# A Helical Minibinder for a Chloroflexota MPN Domain

The target, an MPN domain-containing protein from Chloroflexota, poses a problem of mixed chemistry. Its binding site combines a helix bearing charged and nonpolar side chains with strands and loops that offer hydrophobic patches and exposed backbone. A binder must cover the nonpolar surface while finding partners for the polar groups it buries. All structures and binding outcomes here are computed rather than measured.

Target sequence: MSTLRLHLSAALRAALEAEARQGAPNEVCGVLGGIWRGAIGYATCHIAVPNIAPTPQTHFVMDHGVMVAAIEALERARRDLIGVYHSHPCSAPIPSPADLAACAWIATPYLIIGYAATQPTLAAWLLNGATFTHLLLI

Starting binder, 65 residues: DREFFIRIFARLIRQMERRLEIIMRDDGVSGEERRRLRRQFRQQARELMEAFMEYMEARRRRRRR

Predicted starting complex, target first:
Amino acid sequence: MSTLRLHLSAALRAALEAEARQGAPNEVCGVLGGIWRGAIGYATCHIAVPNIAPTPQTHFVMDHGVMVAAIEALERARRDLIGVYHSHPCSAPIPSPADLAACAWIATPYLIIGYAATQPTLAAWLLNGATFTHLLLI
Amino acid sequence: DREFFIRIFARLIRQMERRLEIIMRDDGVSGEERRRLRRQFRQQARELMEAFMEYMEARRRRRRR
Repeated sequence: MSTLRLHLSAALRAALEAEARQGAPNEVCGVLGGIWRGAIGYATCHIAVPNIAPTPQTHFVMDHGVMVAAIEALERARRDLIGVYHSHPCSAPIPSPADLAACAWIATPYLIIGYAATQPTLAAWLLNGATFTHLLLI
Repeated sequence: DREFFIRIFARLIRQMERRLEIIMRDDGVSGEERRRLRRQFRQQARELMEAFMEYMEARRRRRRR
């Protein structure tokens, strides 16, 4: 039984949707900042990280230097790293085979912003062994 | 400063370890799954350390200009 949960502030949700729309048809990615309270990650901000994948319409690779700089910025602002995010500009917020093959984020909320339709949907996941399991998004 | 980055990295790893502990206490997680998660966590920790070291080195080069 997983008790981990991810909370997104309304402002953060809106900002992620806007970034994902602006970045289409490329996937956008970055890190989520906020506060852990026990098993609940309260995400309230994000820092975009350039997607340096060779095929950015269907893949993402975070620029490692910018990712570390983003984590440093969160620490200096006294914020926790809550999770990582990326977008699916033309599909549901469900991890793809490419996401499963590439993900190394263990025990960390993995948020996807998906545009299978005009209105975006968001879903959170945990890599649990060899598969993604749904993480409750509250 | 190197000491500051070591503290950031250590804090990040401790928080990830706490979450991993929560996940592994689930009675539905087998012993094999627990071992796999620990291996993957160690691999991720190594990759993060390498990224932090690369960032620190690049930052030092910029400061020397």

The binder meets the site with two helices. Each variant makes its swaps in the best design so far, initially the starting binder.

## 1. F4E/M16T/R19V/Y55R

Against the starting design, F4E/M16T/R19V/Y55R is predicted to leave a far poorer binder. On the binder's first helix, R19 lies against target L4, W36 and A107 and hydrogen-bonds to T108 and the A107 backbone. Valine keeps the packing but cannot make those bonds.

Binder R55 forms a salt bridge with target E72 but leaves G65, E4 slips from target R76, and T16 remains peripheral. The missing hydrogen bonds are a plausible cost, though no swap is isolated.

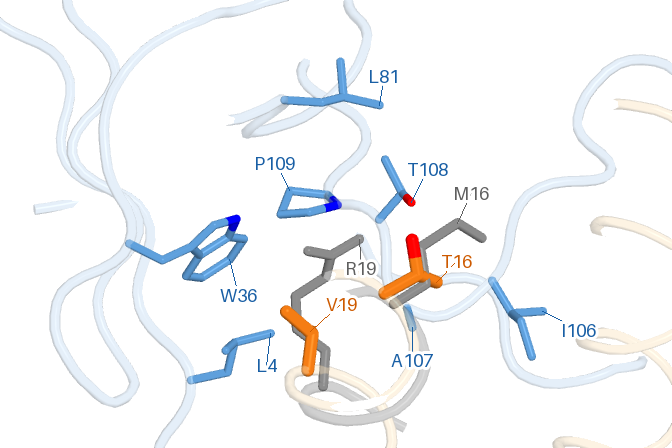
R19V and M16T near target L4, W36, A107 and T108, with old side chains gray, new ones orange and target residues blue. Only one of the repeated predictions is pictured each time, with dashes for its possible hydrogen bonds; the text goes by what most predictions agree on, which may be fewer bonds.

## 2. F4W/I8N/D26W/F52S

Given F4W/I8N/D26W/F52S, the binder is expected to bind the target far worse. Binder W4 spreads across target E72, E75 and R76, but the small polar N8 and S52 give up packing on that same helix, including the hydrophobic V68 and I71. Binder W26 trades a hydrogen bond to the target S2 backbone for contact with T3. The added aromatic surface apparently cannot offset these losses.

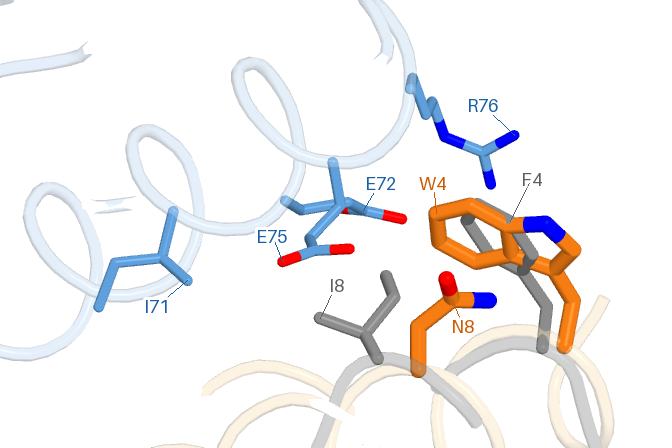
F4W and I8N beside target I71, E72, E75 and R76.

## 3. M16E

As a result of M16E, predicted affinity holds about level. The binder's methionine only grazes target residues 106–108, whereas glutamate rests on A107 and hydrogen-bonds to T108. Binder R19 and L20 lose their packing on A107, so gains and losses may cancel. The swap is not kept.

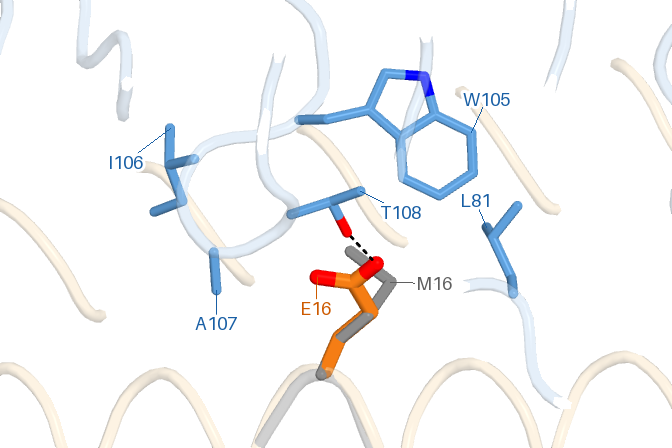
M16E beside target I106, A107 and T108.

## 4. L12H/L20F/E47Y/F52V

The binder is changed by L12H/L20F/E47Y/F52V, and what follows for modelled binding is severe impairment. Binder F20 adds contact with target I106, and Y47 hydrogen-bonds to target H64. However, binder V52 falls short of target I71, and H12 sets a polar ring against target L81. Poorer cover of these hydrophobic residues may outweigh the gains.

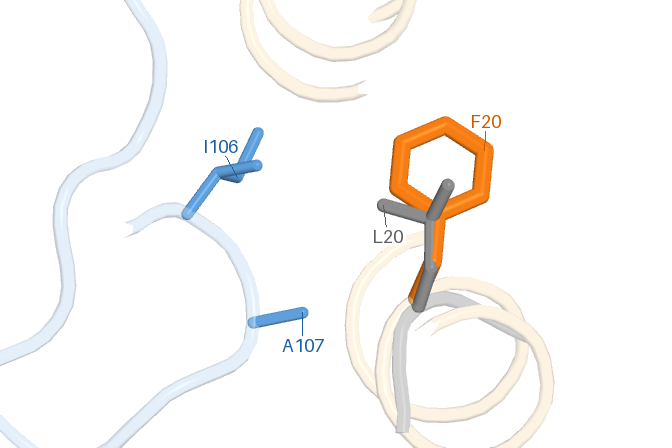
L20F beside target I106 and A107.

## 5. L37F

Taken alone, the L37F variant may well bind about as tightly as the best design so far, by prediction. On the binder's second helix, leucine touches target I106 and N128, while phenylalanine retains only N128. The larger ring seems to buy nothing, and leucine stays.

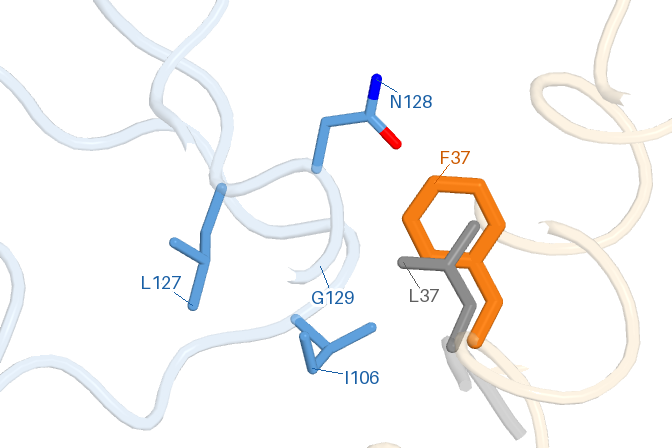
L37F near target I106 and N128.

## 6. F4Y/L12K/Q15M/I22T

Against the best design so far, F4Y/L12K/Q15M/I22T is predicted to leave a much poorer binder. Binder K12 abandons target L81 for a salt bridge with E75 and a hydrogen bond to the R79 backbone. Binder Y4, M15 and T22 make no lasting contact, forfeiting packing on target R76, L4 and A39 and a hydrogen bond to D80. The lysine's new pairings probably cannot repay such broad loosening of the first helix.

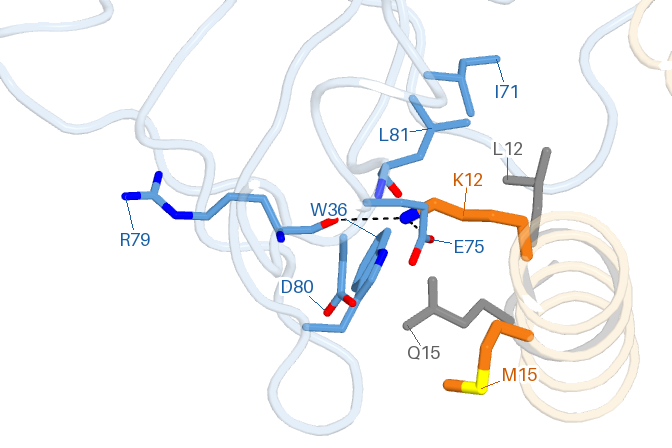
L12K and Q15M near target E75, R79, D80 and L81.

## 7. R59Y

Given R59Y, the binder is predicted to bind worse. Binder R59 forms a salt bridge with target E72, despite the like charge of R76 nearby. Tyrosine holds on to neither. Giving up the ion pair with nothing in return is the likely cost.

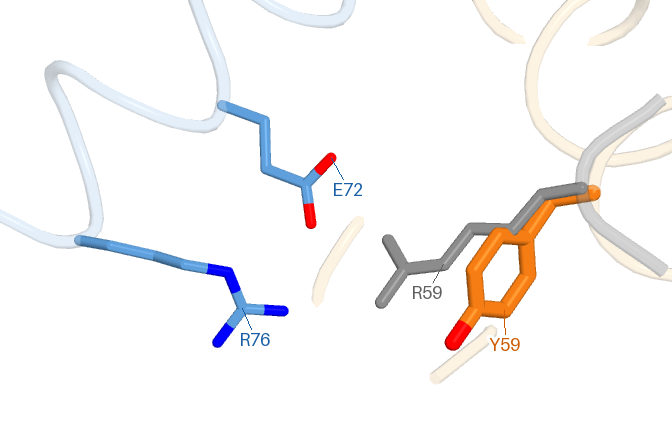
R59Y near target E72 and R76.

## 8. F5Y/I8T/R36A/Q40A

As a result of F5Y/I8T/R36A/Q40A, computed affinity stays about the same. Binder Y5 adds a hydrogen bond to target E72, while T8 keeps only its contact with E75. The alanines release target G129, including the bond from binder Q40 to its backbone. Either that loop contributes little or the new bond compensates. None of these swaps is kept.

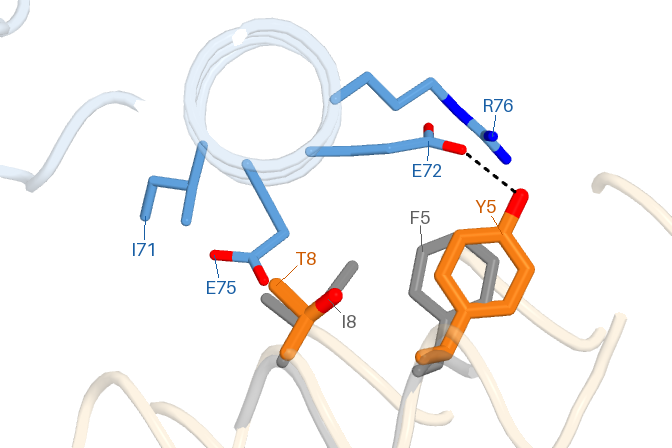
I8T and F5Y beside target E72 and E75.

## 9. R19E

The binder is changed by R19E, and the predicted consequence is impaired binding. Glutamate packs on target W36 and A107 and hydrogen-bonds to W36, but loses L4 and both of arginine's hydrogen bonds. A carboxylate cannot donate to a backbone carbonyl, which suggests that this position needs a donor. Binder Q15 also loses its bond to target D80.

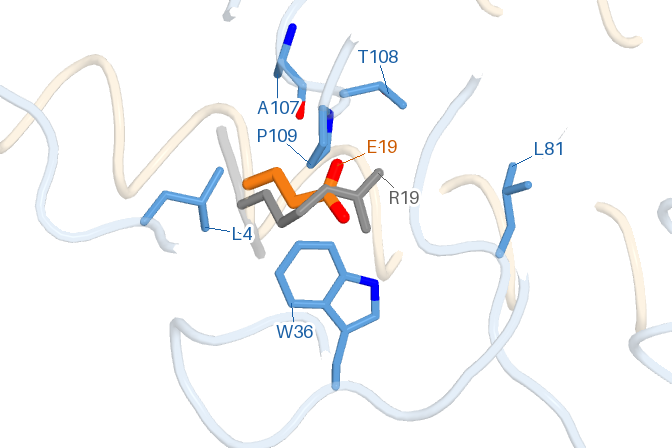
R19E among target L4, W36, A107 and T108.

## 10. F4W/F5K/Q40F/Y55V

The F4W/F5K/Q40F/Y55V variant may well bind far less tightly than the best design so far, according to the model. Binder W4 again covers the target helix, and K5 forms a salt bridge with target E72. Yet binder V55 loses target A69 and the hydrogen bond to E72, while F40 cannot bond to the target G129 backbone. Since Q40A was tolerated in another combination, suspicion falls more on Y55V, without proof.

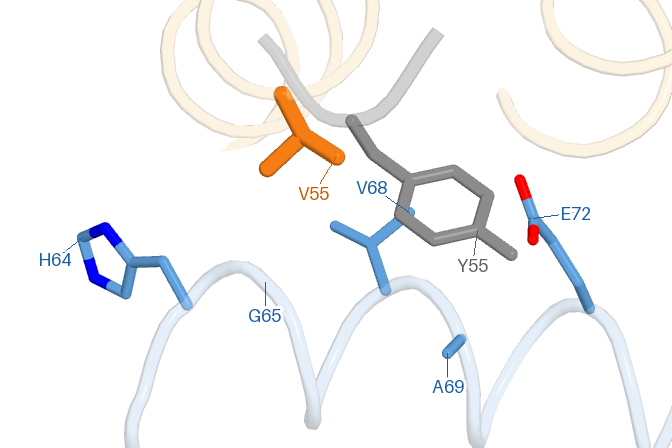
Y55V beside target H64, G65, V68, A69 and E72.

## 11. R19Y

Against the best design so far, R19Y is predicted to leave a far poorer binder. Tyrosine packs on target L4 and W36, but directs its hydrogen bond to the G38 backbone, leaving A107 and T108. Binder Q15 again parts from target D80. Valine, glutamate and tyrosine all miss arginine's bonds, suggesting that its long reach and donor-rich tip matter together.

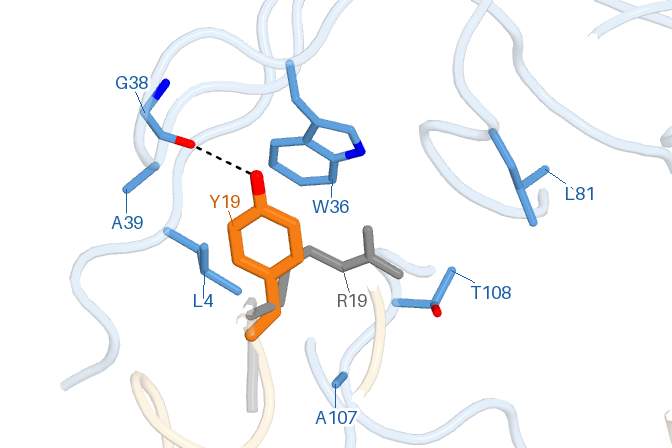
R19Y among target L4, W36, G38, A107 and T108.

## 12. Q44N

Given Q44N, the binder is expected to bind the target better. Asparagine, one methylene shorter than glutamine, preserves the hydrogen bond to the target I106 backbone and the packing on W105, with less contact on A104. Binder F41 now settles on target I106, and L48 on W105. The shorter amide may let the second helix sit closer to this loop. This variant becomes the best design so far.

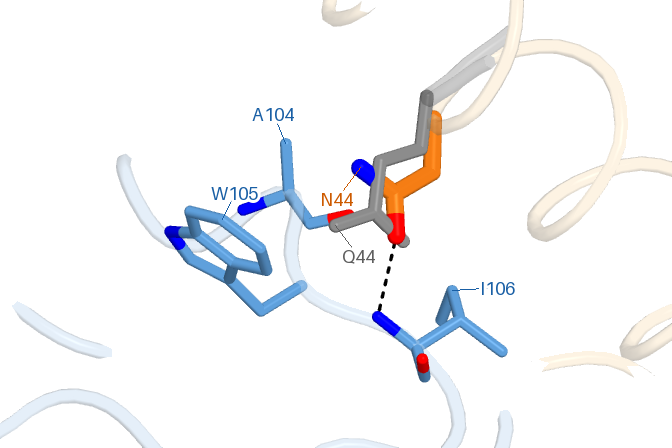
Q44N beside target A104, W105 and I106.

## 13. D26L

As a result of D26L, predicted affinity falls sharply. In the Q44N design, binder D26 hydrogen-bonds to target S2 and T3, whereas leucine merely rests on T3. Binder I22 also loses target L4 and A39. A nonpolar branch among these polar groups may displace the end of the first helix.

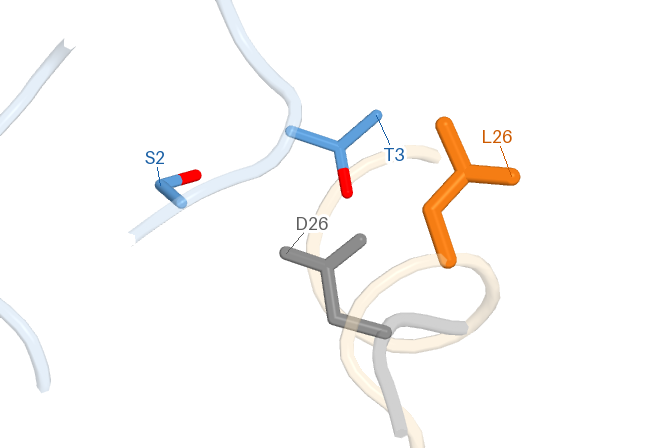
D26L beside target S2 and T3.

## 14. I8H/L12I/L20A/L37E

The binder is changed by I8H/L12I/L20A/L37E, and what follows for predicted binding is severe impairment. The original binder side chains meet target E72 and E75, L81, the I106–A107 loop and N128, respectively. The variant has no reliably modelled binding arrangement, so contacts cannot explain the result.

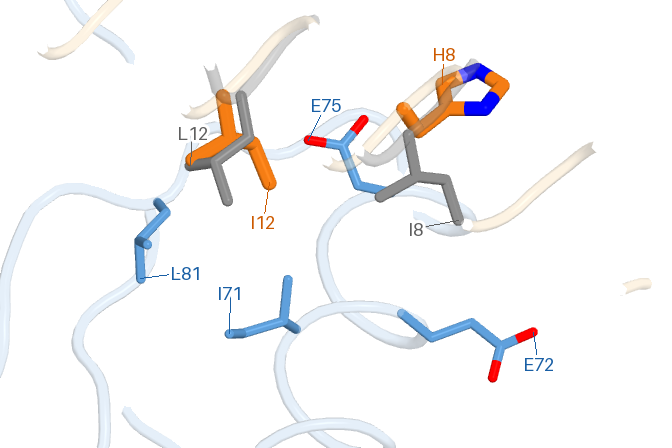
I8H and L12I with target I71, E72, E75 and L81.

## 15. F4Y/M16I/A45E/E47F

The F4Y/M16I/A45E/E47F variant may well bind more tightly than the best design so far, by prediction. Binder E47 only brushes target A104, but phenylalanine nestles against H64, M67, A104 and W105, a largely nonpolar patch suited to an aromatic ring. Binder I16 packs on target I106, Y4 shifts from target R76 to E72, and E45 makes no stable contact.

Binder Y55 and R59 lose their polar links to target E72, so the new packing may more than replace them. F47 is a plausible contributor but is not tested alone. All four swaps are carried forward.

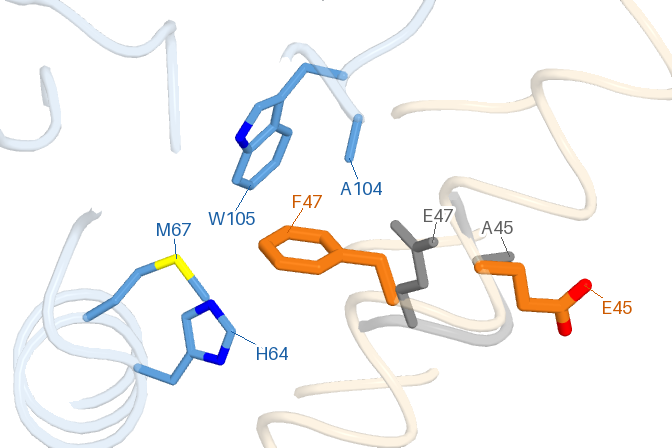
E47F and A45E with target H64, M67, A104 and W105.

## 16. F5L/D26A/Q40R/N44L

Against the best design so far, F5L/D26A/Q40R/N44L is predicted to leave binding essentially unchanged. Binder L44 preserves packing but loses asparagine's hydrogen bonds to the target A104 and I106 backbone. In possible compensation, binder R40 reaches target L127, while Y55 and R59 regain target E72, which L5 still touches.

Binder A26 gives up only packing on target T3 here. Its tolerance hints that leucine's bulk was part of the earlier penalty. These swaps are not kept.

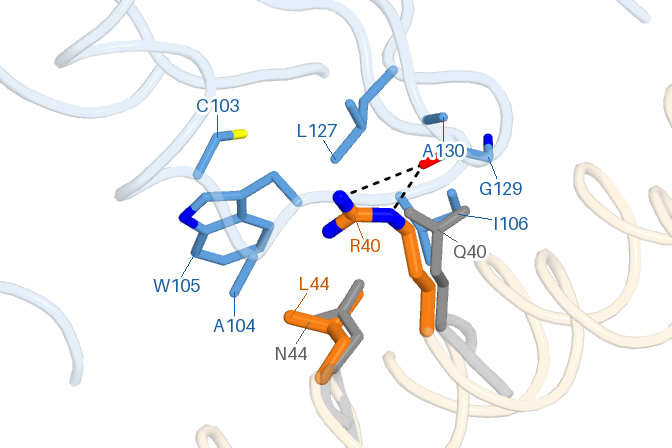
Q40R and N44L near target A104, W105, I106, L127 and G129.

## 17. A10R

Given A10R, the binder is expected to bind no differently. Neither side chain at this first-helix position engages the target, so the added charge presumably faces solvent. Alanine stays.

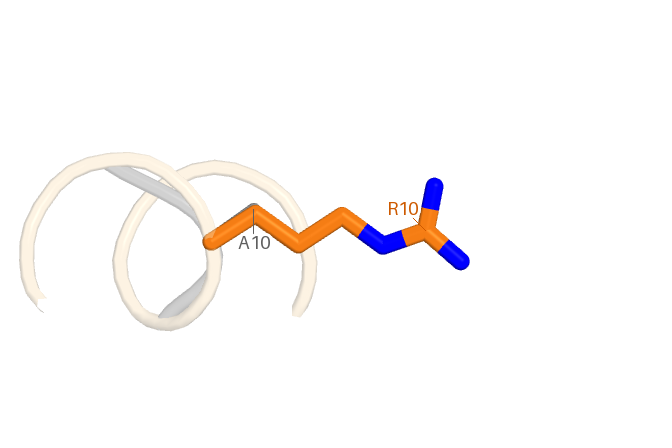
A10R, with no target residue close enough to be drawn.

## What the target wants from a binder

The best design overall carries F4Y/M16I/Q44N/A45E/E47F. It is predicted to bind better than the starting design, with a confidently modelled interface.

Final binder: DREYFIRIFARLIRQIERRLEIIMRDDGVSGEERRRLRRQFRQNERFLMEAFMEYMEARRRRRRR

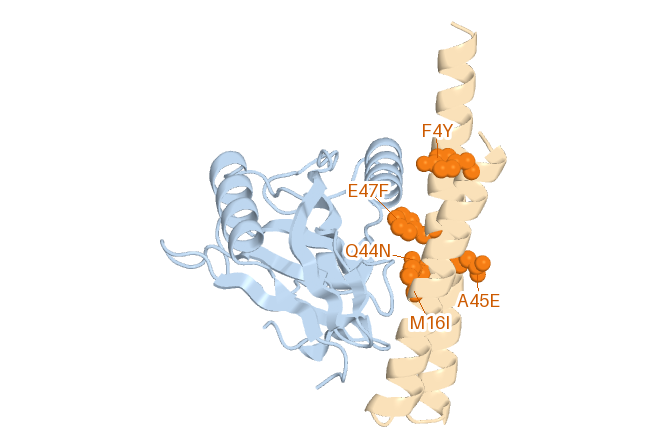
The final complex, with the target pale blue, the binder pale orange and side chains that differ from the start as orange spheres.

The predictions favor arginine at binder position 19, spanning target L4 and W36 to bond with A107 and T108, and a short amide at 44, facing the backbone of target A104–I106. Near target S2 and T3, they favor aspartate over leucine at binder position 26.

With less certainty, because these swaps came in groups, they favor hydrophobic cover: binder F47 in the patch beside target W105, I16 on target I106, L12 on target L81, and aromatic rings at binder positions 52 and 55 over target V68. Binder R11 and Q15 supply polar partners for target D80, and R59 is preferred to tyrosine, although its salt bridge is absent from the final model.

The predictions argue against replacing binder R19, shrinking those aromatic rings, or trading hydrophobic packing for a new salt bridge. Added bulk at binder position 37 and added charge at 10 bring no expected gain.